The target was a HicA family toxin of a type II toxin-antitoxin system from Bacteroidota.

Target sequence: MFKYTKHSLKKIEALLEAQGYKVRYEKGSFQSGYCIVENRKIAVINRFFDTEGRINTLLEILGTIEVDETQFEDPKQLKFYRDLQRMGAPEDSTEEEPTEETAEP

Starting binder sequence: NEEELKKYLKFFKERSKNKEKFTKKQIKELKKIIKKAEKLQKENGIYDEDGPIVFIFIFYSENAGKKTNEEIIDLLKEKVDEYLFSKFIKEYQQ

A model of the two together, with the target as the first chain:
Amino acid sequence: MFKYTKHSLKKIEALLEAQGYKVRYEKGSFQSGYCIVENRKIAVINRFFDTEGRINTLLEILGTIEVDETQFEDPKQLKFYRDLQRMGAPEDSTEEEPTEETAEP
Amino acid sequence: NEEELKKYLKFFKERSKNKEKFTKKQIKELKKIIKKAEKLQKENGIYDEDGPIVFIFIFYSENAGKKTNEEIIDLLKEKVDEYLFSKFIKEYQQ
């Protein structure tokens, strides 16, 4: 099962790296995120975040970027990614719960 | 073409607080700032390949929602030399 550990953090970093992202931890009072310039992909994380904060931020980036699952060459890595998507799906904008749709009329 | 140029300069804030799009002129200016910073790094013996891009991202992130993209780019034009000079001095003195 997924746990907020340094081991999990490293596995999530590896997911981004498999997508061609370099993960950088930087000082500053900025909102963490990512940038793409001339095909260089960089995830920039606030260094002051603890392990849980870093994990949550990287998961948000993973949910935002365009992920190519064929870049996950290790089947265990692909499974881990898909497991992560299931854990985060209810919180994301993909919530298709009918209450919002059917309640409007 | 213009769509490909826009791909090169994507900045995304996780919280989507600033939805202002970059104009063609602004994208061109950002590319110039990046190239200038890369040149200044080499001239000063700094070998942080992604440093200029990260600097620009951090500067943008700290100012987005407080300033327009145009204002941020104008400040970046002024700050790129100062950024590299300050970073070099701190690194040498540490």

All structures and binding effects described here were predicted by computation rather than measured in a laboratory.

## Variant 1: K13P and K24L

The K13P/K24L variant was predicted to engage the target more strongly than the starting binder, and became the incumbent. In the binder's strand, K13 had grazed target Q31, and proline also brushed S32 and G33. Position 24, in helix 2, made no lasting target contact either way. Proline may have stiffened the backbone usefully, but neither replacement was tested alone.

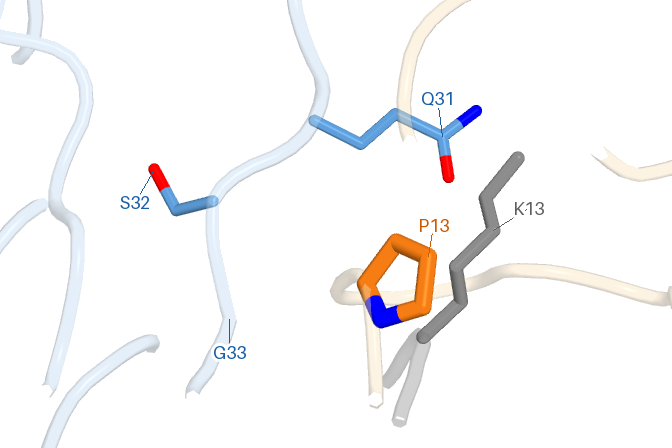
K13P beside target Q31, S32 and G33, with the old side chain gray, the new one orange and target residues blue. Dashes in these pictures mark polar contacts in a single prediction; the discussion ignores those that don't recur across predictions.

## Variant 2: I34F and E38D

The predicted affinity of the I34F/E38D variant came out about even with the incumbent's, and neither replacement was kept. In binder helix 2, F34 rested against target V37, which isoleucine had only skimmed. The shorter D38 lost the salt bridge to target R40, while binder E49 gained one, possibly compensating.

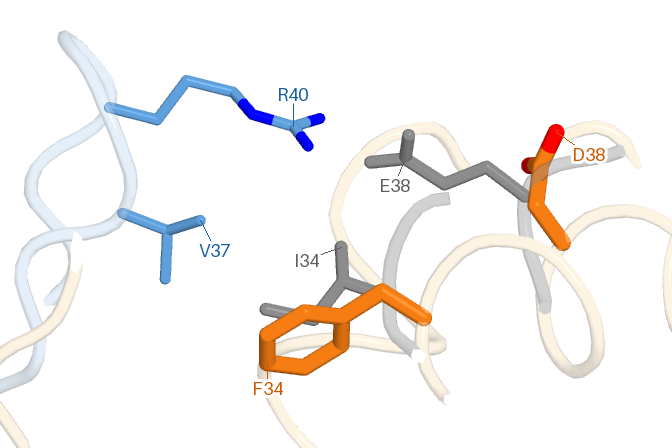
I34F and E38D with target V37 and R40.

## Variant 3: E38D and I58W

Following E38D and I58W, modelled binding was far weaker. Binder D38 again lost its bridge to target R40. In helix 3, I58 had nestled against target E26, F30 and V44, but tryptophan met only F30. Since E38D had been tolerated in variant 2, the bulky tryptophan was the likelier cause.

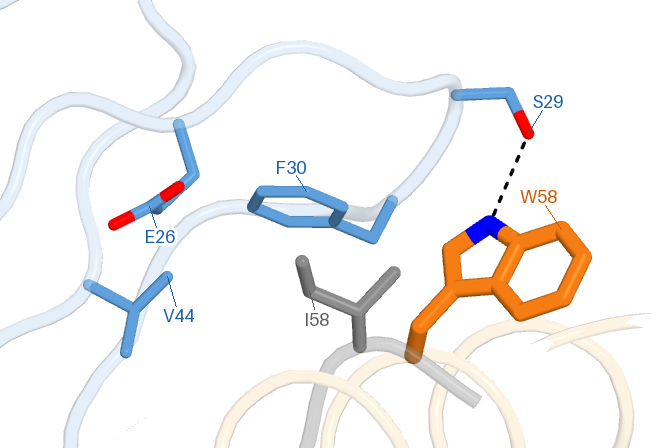
I58W with target E26, S29, F30 and V44.

## Variant 4: L9R

The L9R variant was predicted to engage the target less strongly than the incumbent. L9, in the binder's strand, had lightly touched target I36 and V37, whereas arginine found no stable partner. Backbone hydrogen bonds from binder Y8 to target E38 and binder F12 to target Y34 also disappeared, suggesting that a charge beside this nonpolar patch disturbed strand pairing.

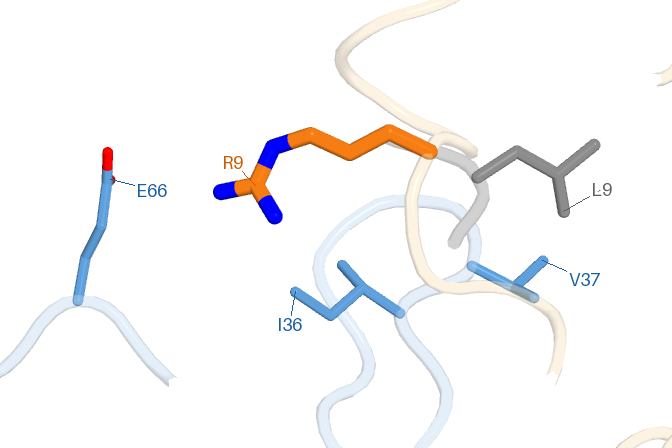
L9R with target I36, V37 and E66.

## Variant 5: F57L

The computed affinity of the F57L variant fell far behind the incumbent's. From binder helix 3, the F57 ring had covered target F30, G33, Y34, C35 and V44. Leucine reached only C35 and V44, and the binder's backbone hydrogen bonds to target Y34, I36 and E38 were lost. The ring probably supported the strand pairing as well as filling space.

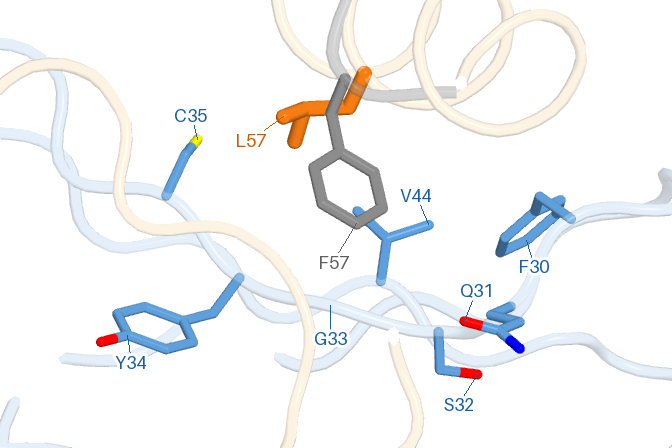
F57L with target F30, G33, Y34, C35 and V44.

## Variant 6: F57E and S61L

With F57E and S61L, the binder was expected to bind far more weakly. Its pose shifted, and E57 retained only target C35. Further along helix 3, L61 leaned on target F30 but gave up serine's hydrogen bond to the target Q31 backbone. Placing a carboxylate on a largely nonpolar surface was probably costly, though either replacement could have contributed.

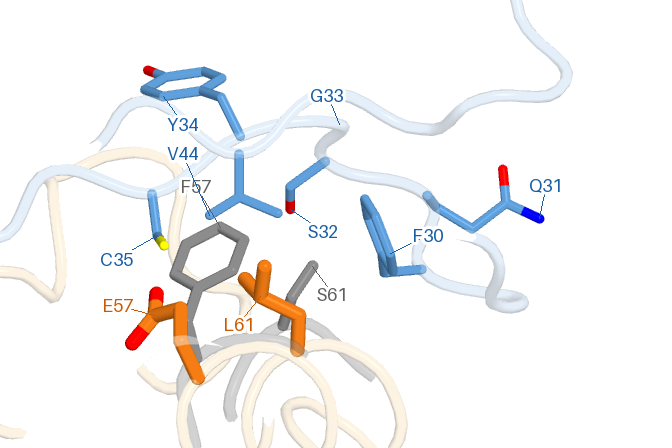
F57E and S61L with target F30 through C35 and V44.

## Variant 7: F12Y

The F12Y variant was modelled as engaging the target about as strongly as the incumbent, which stayed in place. Both residues, in the binder's strand, lay against target Y34 and shared a backbone hydrogen bond with it. The added hydroxyl apparently mattered little.

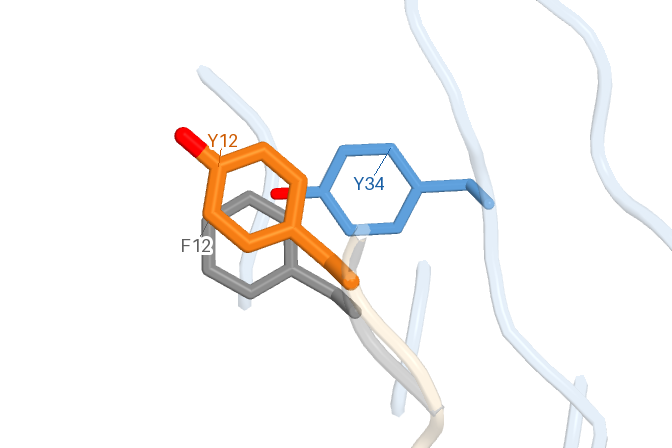
F12Y beside target Y34.

## Variant 8: Y8F

The predicted affinity of the Y8F variant came out behind the incumbent's. At the end of binder helix 1, phenylalanine still touched target E38 and added V37, but the backbone hydrogen bond to E38 vanished. Binder S61 also lost its bond to target Q31. Neither bond involved the deleted hydroxyl, so its effect was presumably indirect.

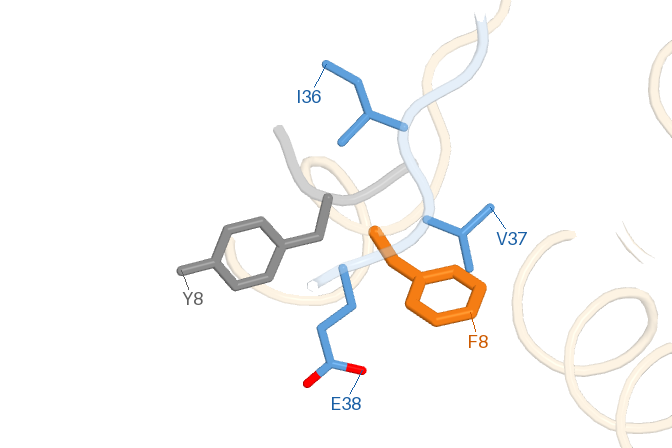
Y8F with target I36, V37 and E38.

## Variant 9: F57V

Following F57V, predicted binding was weaker. Of the target patch beneath this helix 3 position, valine reached only C35, and the binder's backbone hydrogen bonds to target I36 and E38 were lost. A small hydrophobic side chain seemed unable to replace the ring, although the contacts did not explain why valine cost less than leucine.

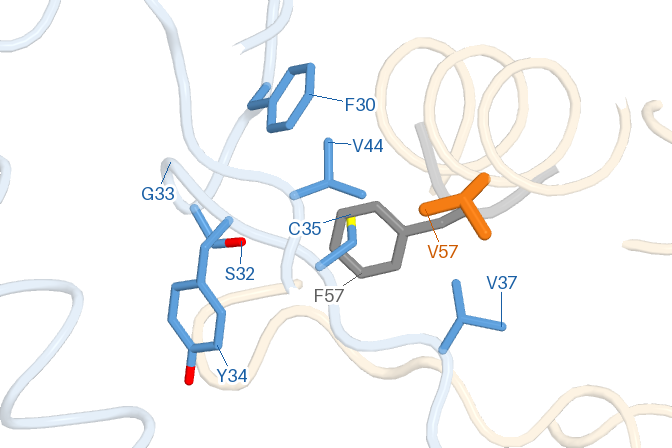
F57V with target F30, G33, Y34, C35 and V44.

## Variant 10: K10T and I58W

The K10T/I58W variant was computed to engage the target far less strongly than the incumbent. In the binder's strand, T10 preserved the backbone hydrogen bond to target I36 but lacked lysine's packing against it. Binder W58 again kept only target F30. Both tryptophan variants had now suffered heavily, implicating that residue without isolating it.

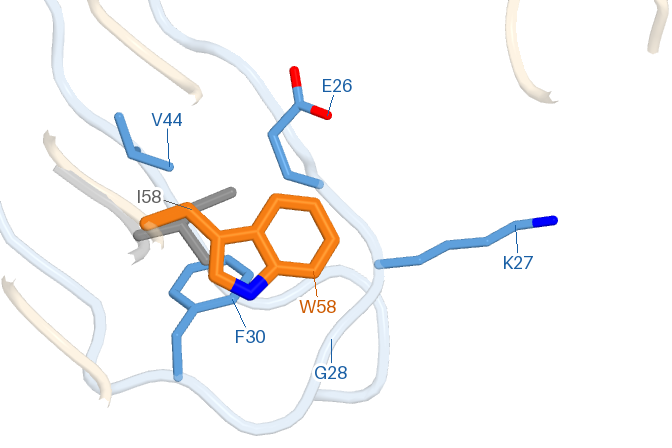
I58W with target E26, K27, G28, F30 and V44.

## Variant 11: F12L and E49M

Set against the incumbent, the F12L/E49M variant came out behind in modelled affinity. Binder L12 maintained both the packing and the backbone bond with target Y34. In the loop before helix 3, M49 exchanged a salt bridge with target K22 for a backbone hydrogen bond to target R40. The missing ring, the missing charge or both could have been responsible.

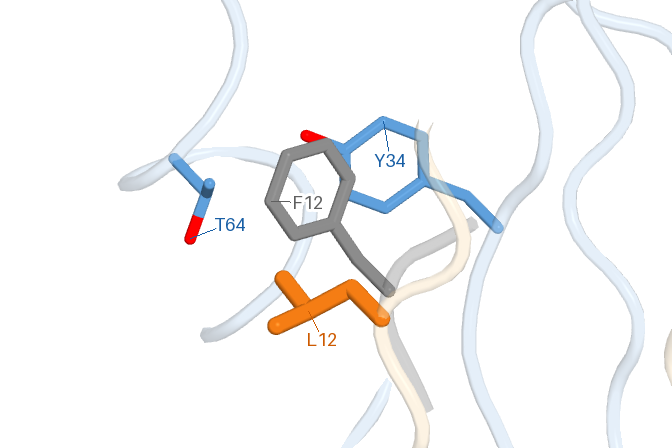
F12L with target Y34 and T64.

## Variant 12: L9E

After L9E, the binder was predicted to bind more weakly. Glutamate lost leucine's light contact with target I36 and V37, and the flanking binder residues Y8 and K10 lost their backbone hydrogen bonds to the target. Charges of both signs had now been unfavorable here, suggesting a preference for a nonpolar side chain.

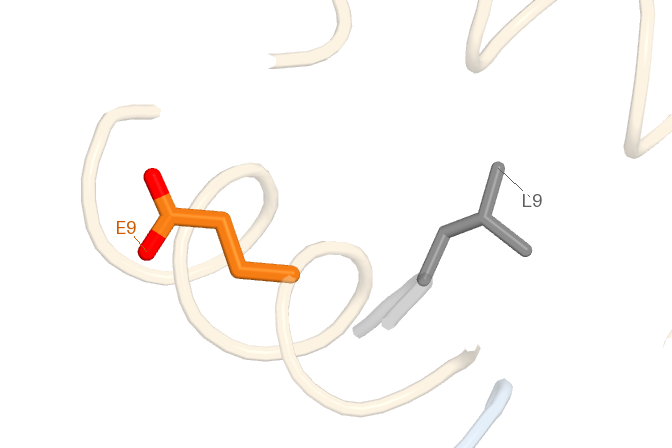
L9E, with the old binder laid onto the new pose and no target residue near enough to draw.

## Variant 13: S16Y

The S16Y variant was expected to engage the target less strongly than the incumbent. S16, in the loop after the binder's strand, had just reached target Q31, while tyrosine made no persistent contact. So small a change in contacts left the decline unexplained.

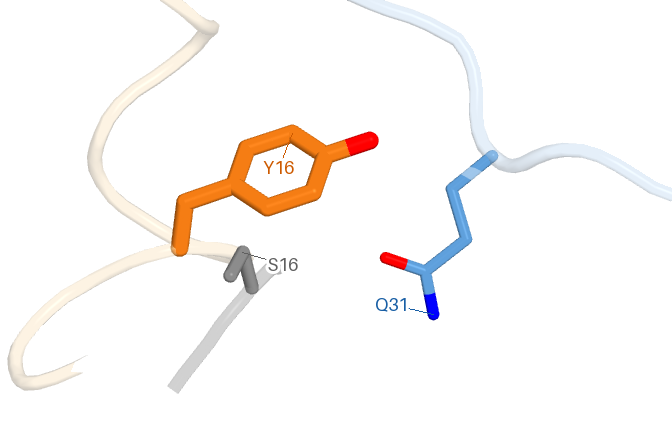
S16Y with target Q31.

## Variant 14: E49D and F57I

The computed affinity of the E49D/F57I variant trailed the incumbent's. In the binder's loop, D49 traded the target K22 salt bridge for a backbone hydrogen bond to target R40. Binder I57 touched target G33, C35, I42 and V44 but missed F30 and Y34. The result fitted a preference for the ring, though E49D may have shared the cost.

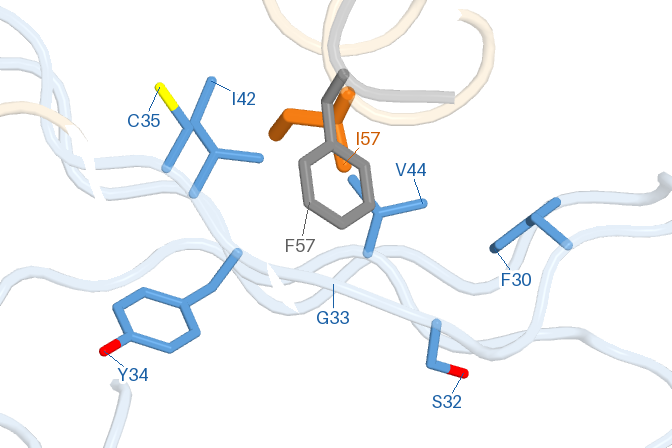
F57I with target F30, G33, Y34, C35, I42 and V44.

## Variant 15: I58V

Following I58V, predicted binding was about as strong as before, and the incumbent was retained. In binder helix 3, valine held on to target F30 but lost E26 and V44, just as tryptophan had. The tryptophan variants therefore probably suffered from excess bulk rather than from those missing contacts.

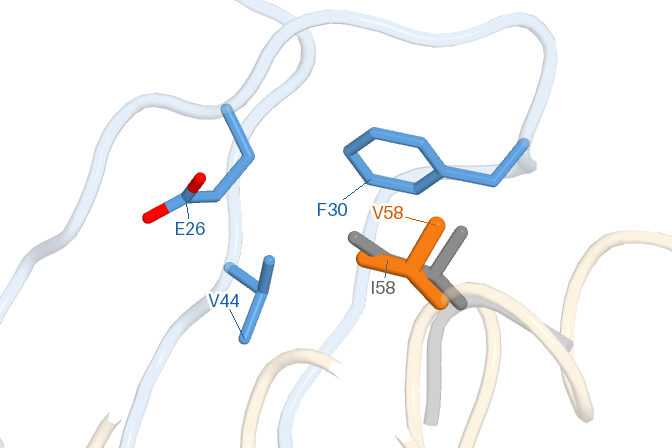
I58V with target E26, F30 and V44.

## Variant 16: K31R and E38W

The K31R/E38W variant was predicted to engage the target about as strongly as the incumbent, and was not kept. In binder helix 2, R31 formed a salt bridge with target E38, where lysine had had no regular partner. Binder W38 lay against target R40 in place of the former salt bridge, and binder E49 paired with that arginine. Gains and losses may have cancelled.

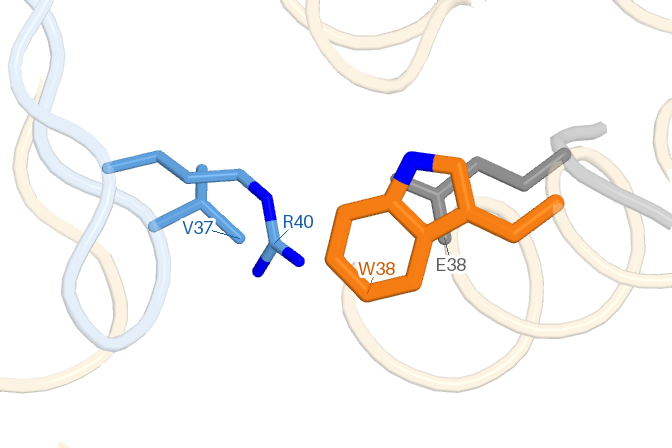
Binder E38W with target V37 and R40.

## Variant 17: E38D and D50S

The modelled affinity of the E38D/D50S variant came out behind the incumbent's. This time binder D38 preserved the bridge to target R40. At the start of helix 3, S50 still touched target I42 but swapped aspartate's salt bridge with target K22 for a hydrogen bond to target R24. Removing a negative charge from this basic patch was the likelier cause.

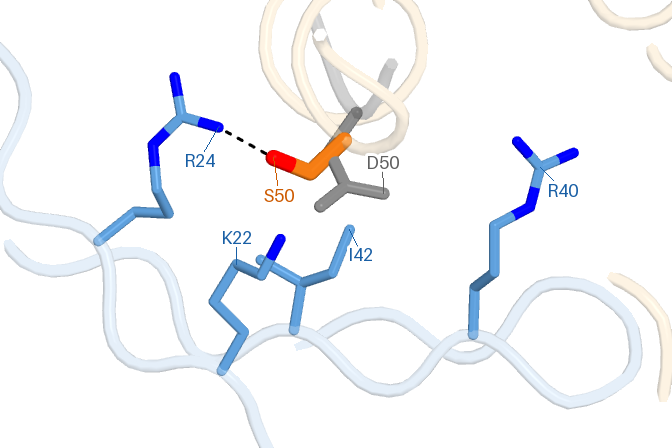
D50S with target K22, R24, R40 and I42.

## Variant 18: F57L and I58L

Following F57L and I58L, predicted binding was far weaker. The original helix 3 pair had spanned target E26, F30, G33 through C35, and V44, but the variant could not be placed reliably, so its contacts were unknown. F57L alone had already been very damaging, leaving the role of I58L unclear.

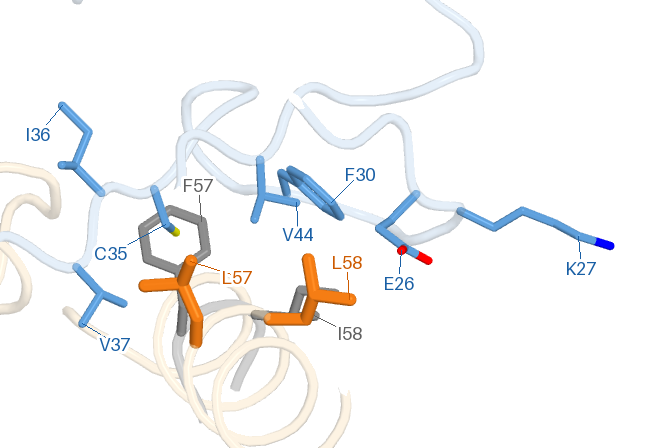
F57L and I58L with target E26, F30, C35 and V44.

## Variant 19: E14Q

The E14Q variant was predicted to engage the target far more strongly than the incumbent, and replaced it. In the loop after the binder's strand, E14 had hydrogen-bonded to target S32 and T57 but sat near the negative charge of target E60. Glutamine kept the S32 backbone bond, bonded to the T57 backbone, and added hydrogen bonds to E60 and, through a backbone group, target Q31. A neutral amide of similar size had apparently turned repulsion into attraction.

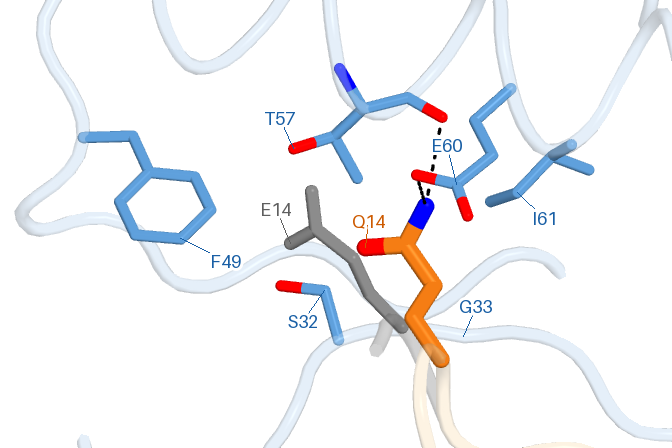
E14Q with target S32, G33, T57, E60 and I61.

## What the predictions favored

The best design carried K13P, E14Q and K24L. It had a confidently modelled interface and far stronger predicted binding than the starting binder.

Final binder sequence: NEEELKKYLKFFPQRSKNKEKFTLKQIKELKKIIKKAEKLQKENGIYDEDGPIVFIFIFYSENAGKKTNEEIIDLLKEKVDEYLFSKFIKEYQQ

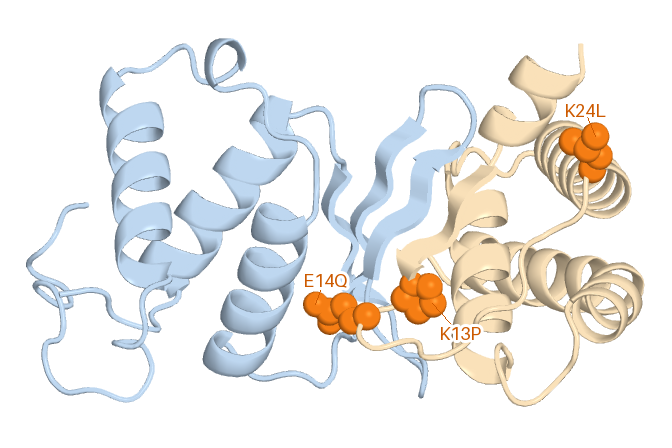
The final complex, with the target pale blue, the binder pale orange and side chains differing from the start as orange spheres.

The predictions favored backbone pairing of binder residues 8, 10 and 12 with target E38, I36 and Y34. This segment did best with tyrosine at 8, leucine rather than a charged residue at 9, and an aromatic ring at 12, though that ring was never removed alone. Near target E60, they favored a neutral amide over an acid at binder position 14, with binder R15 supplying a salt bridge.

In helix 3, binder I53, V54, F57 and I58 covered the target surface around F30, C35, V37, I42 and V44. Position 57 appeared to need phenylalanine, and 58 a compact isoleucine or valine. Acidic binder residues, especially D50, complemented target K22, R24 and R40, while binder E38 seemed replaceable. The predictions argued against aliphatic or acidic replacements at 57, tryptophan at 58, tyrosine at 16 and a negative charge facing target E60.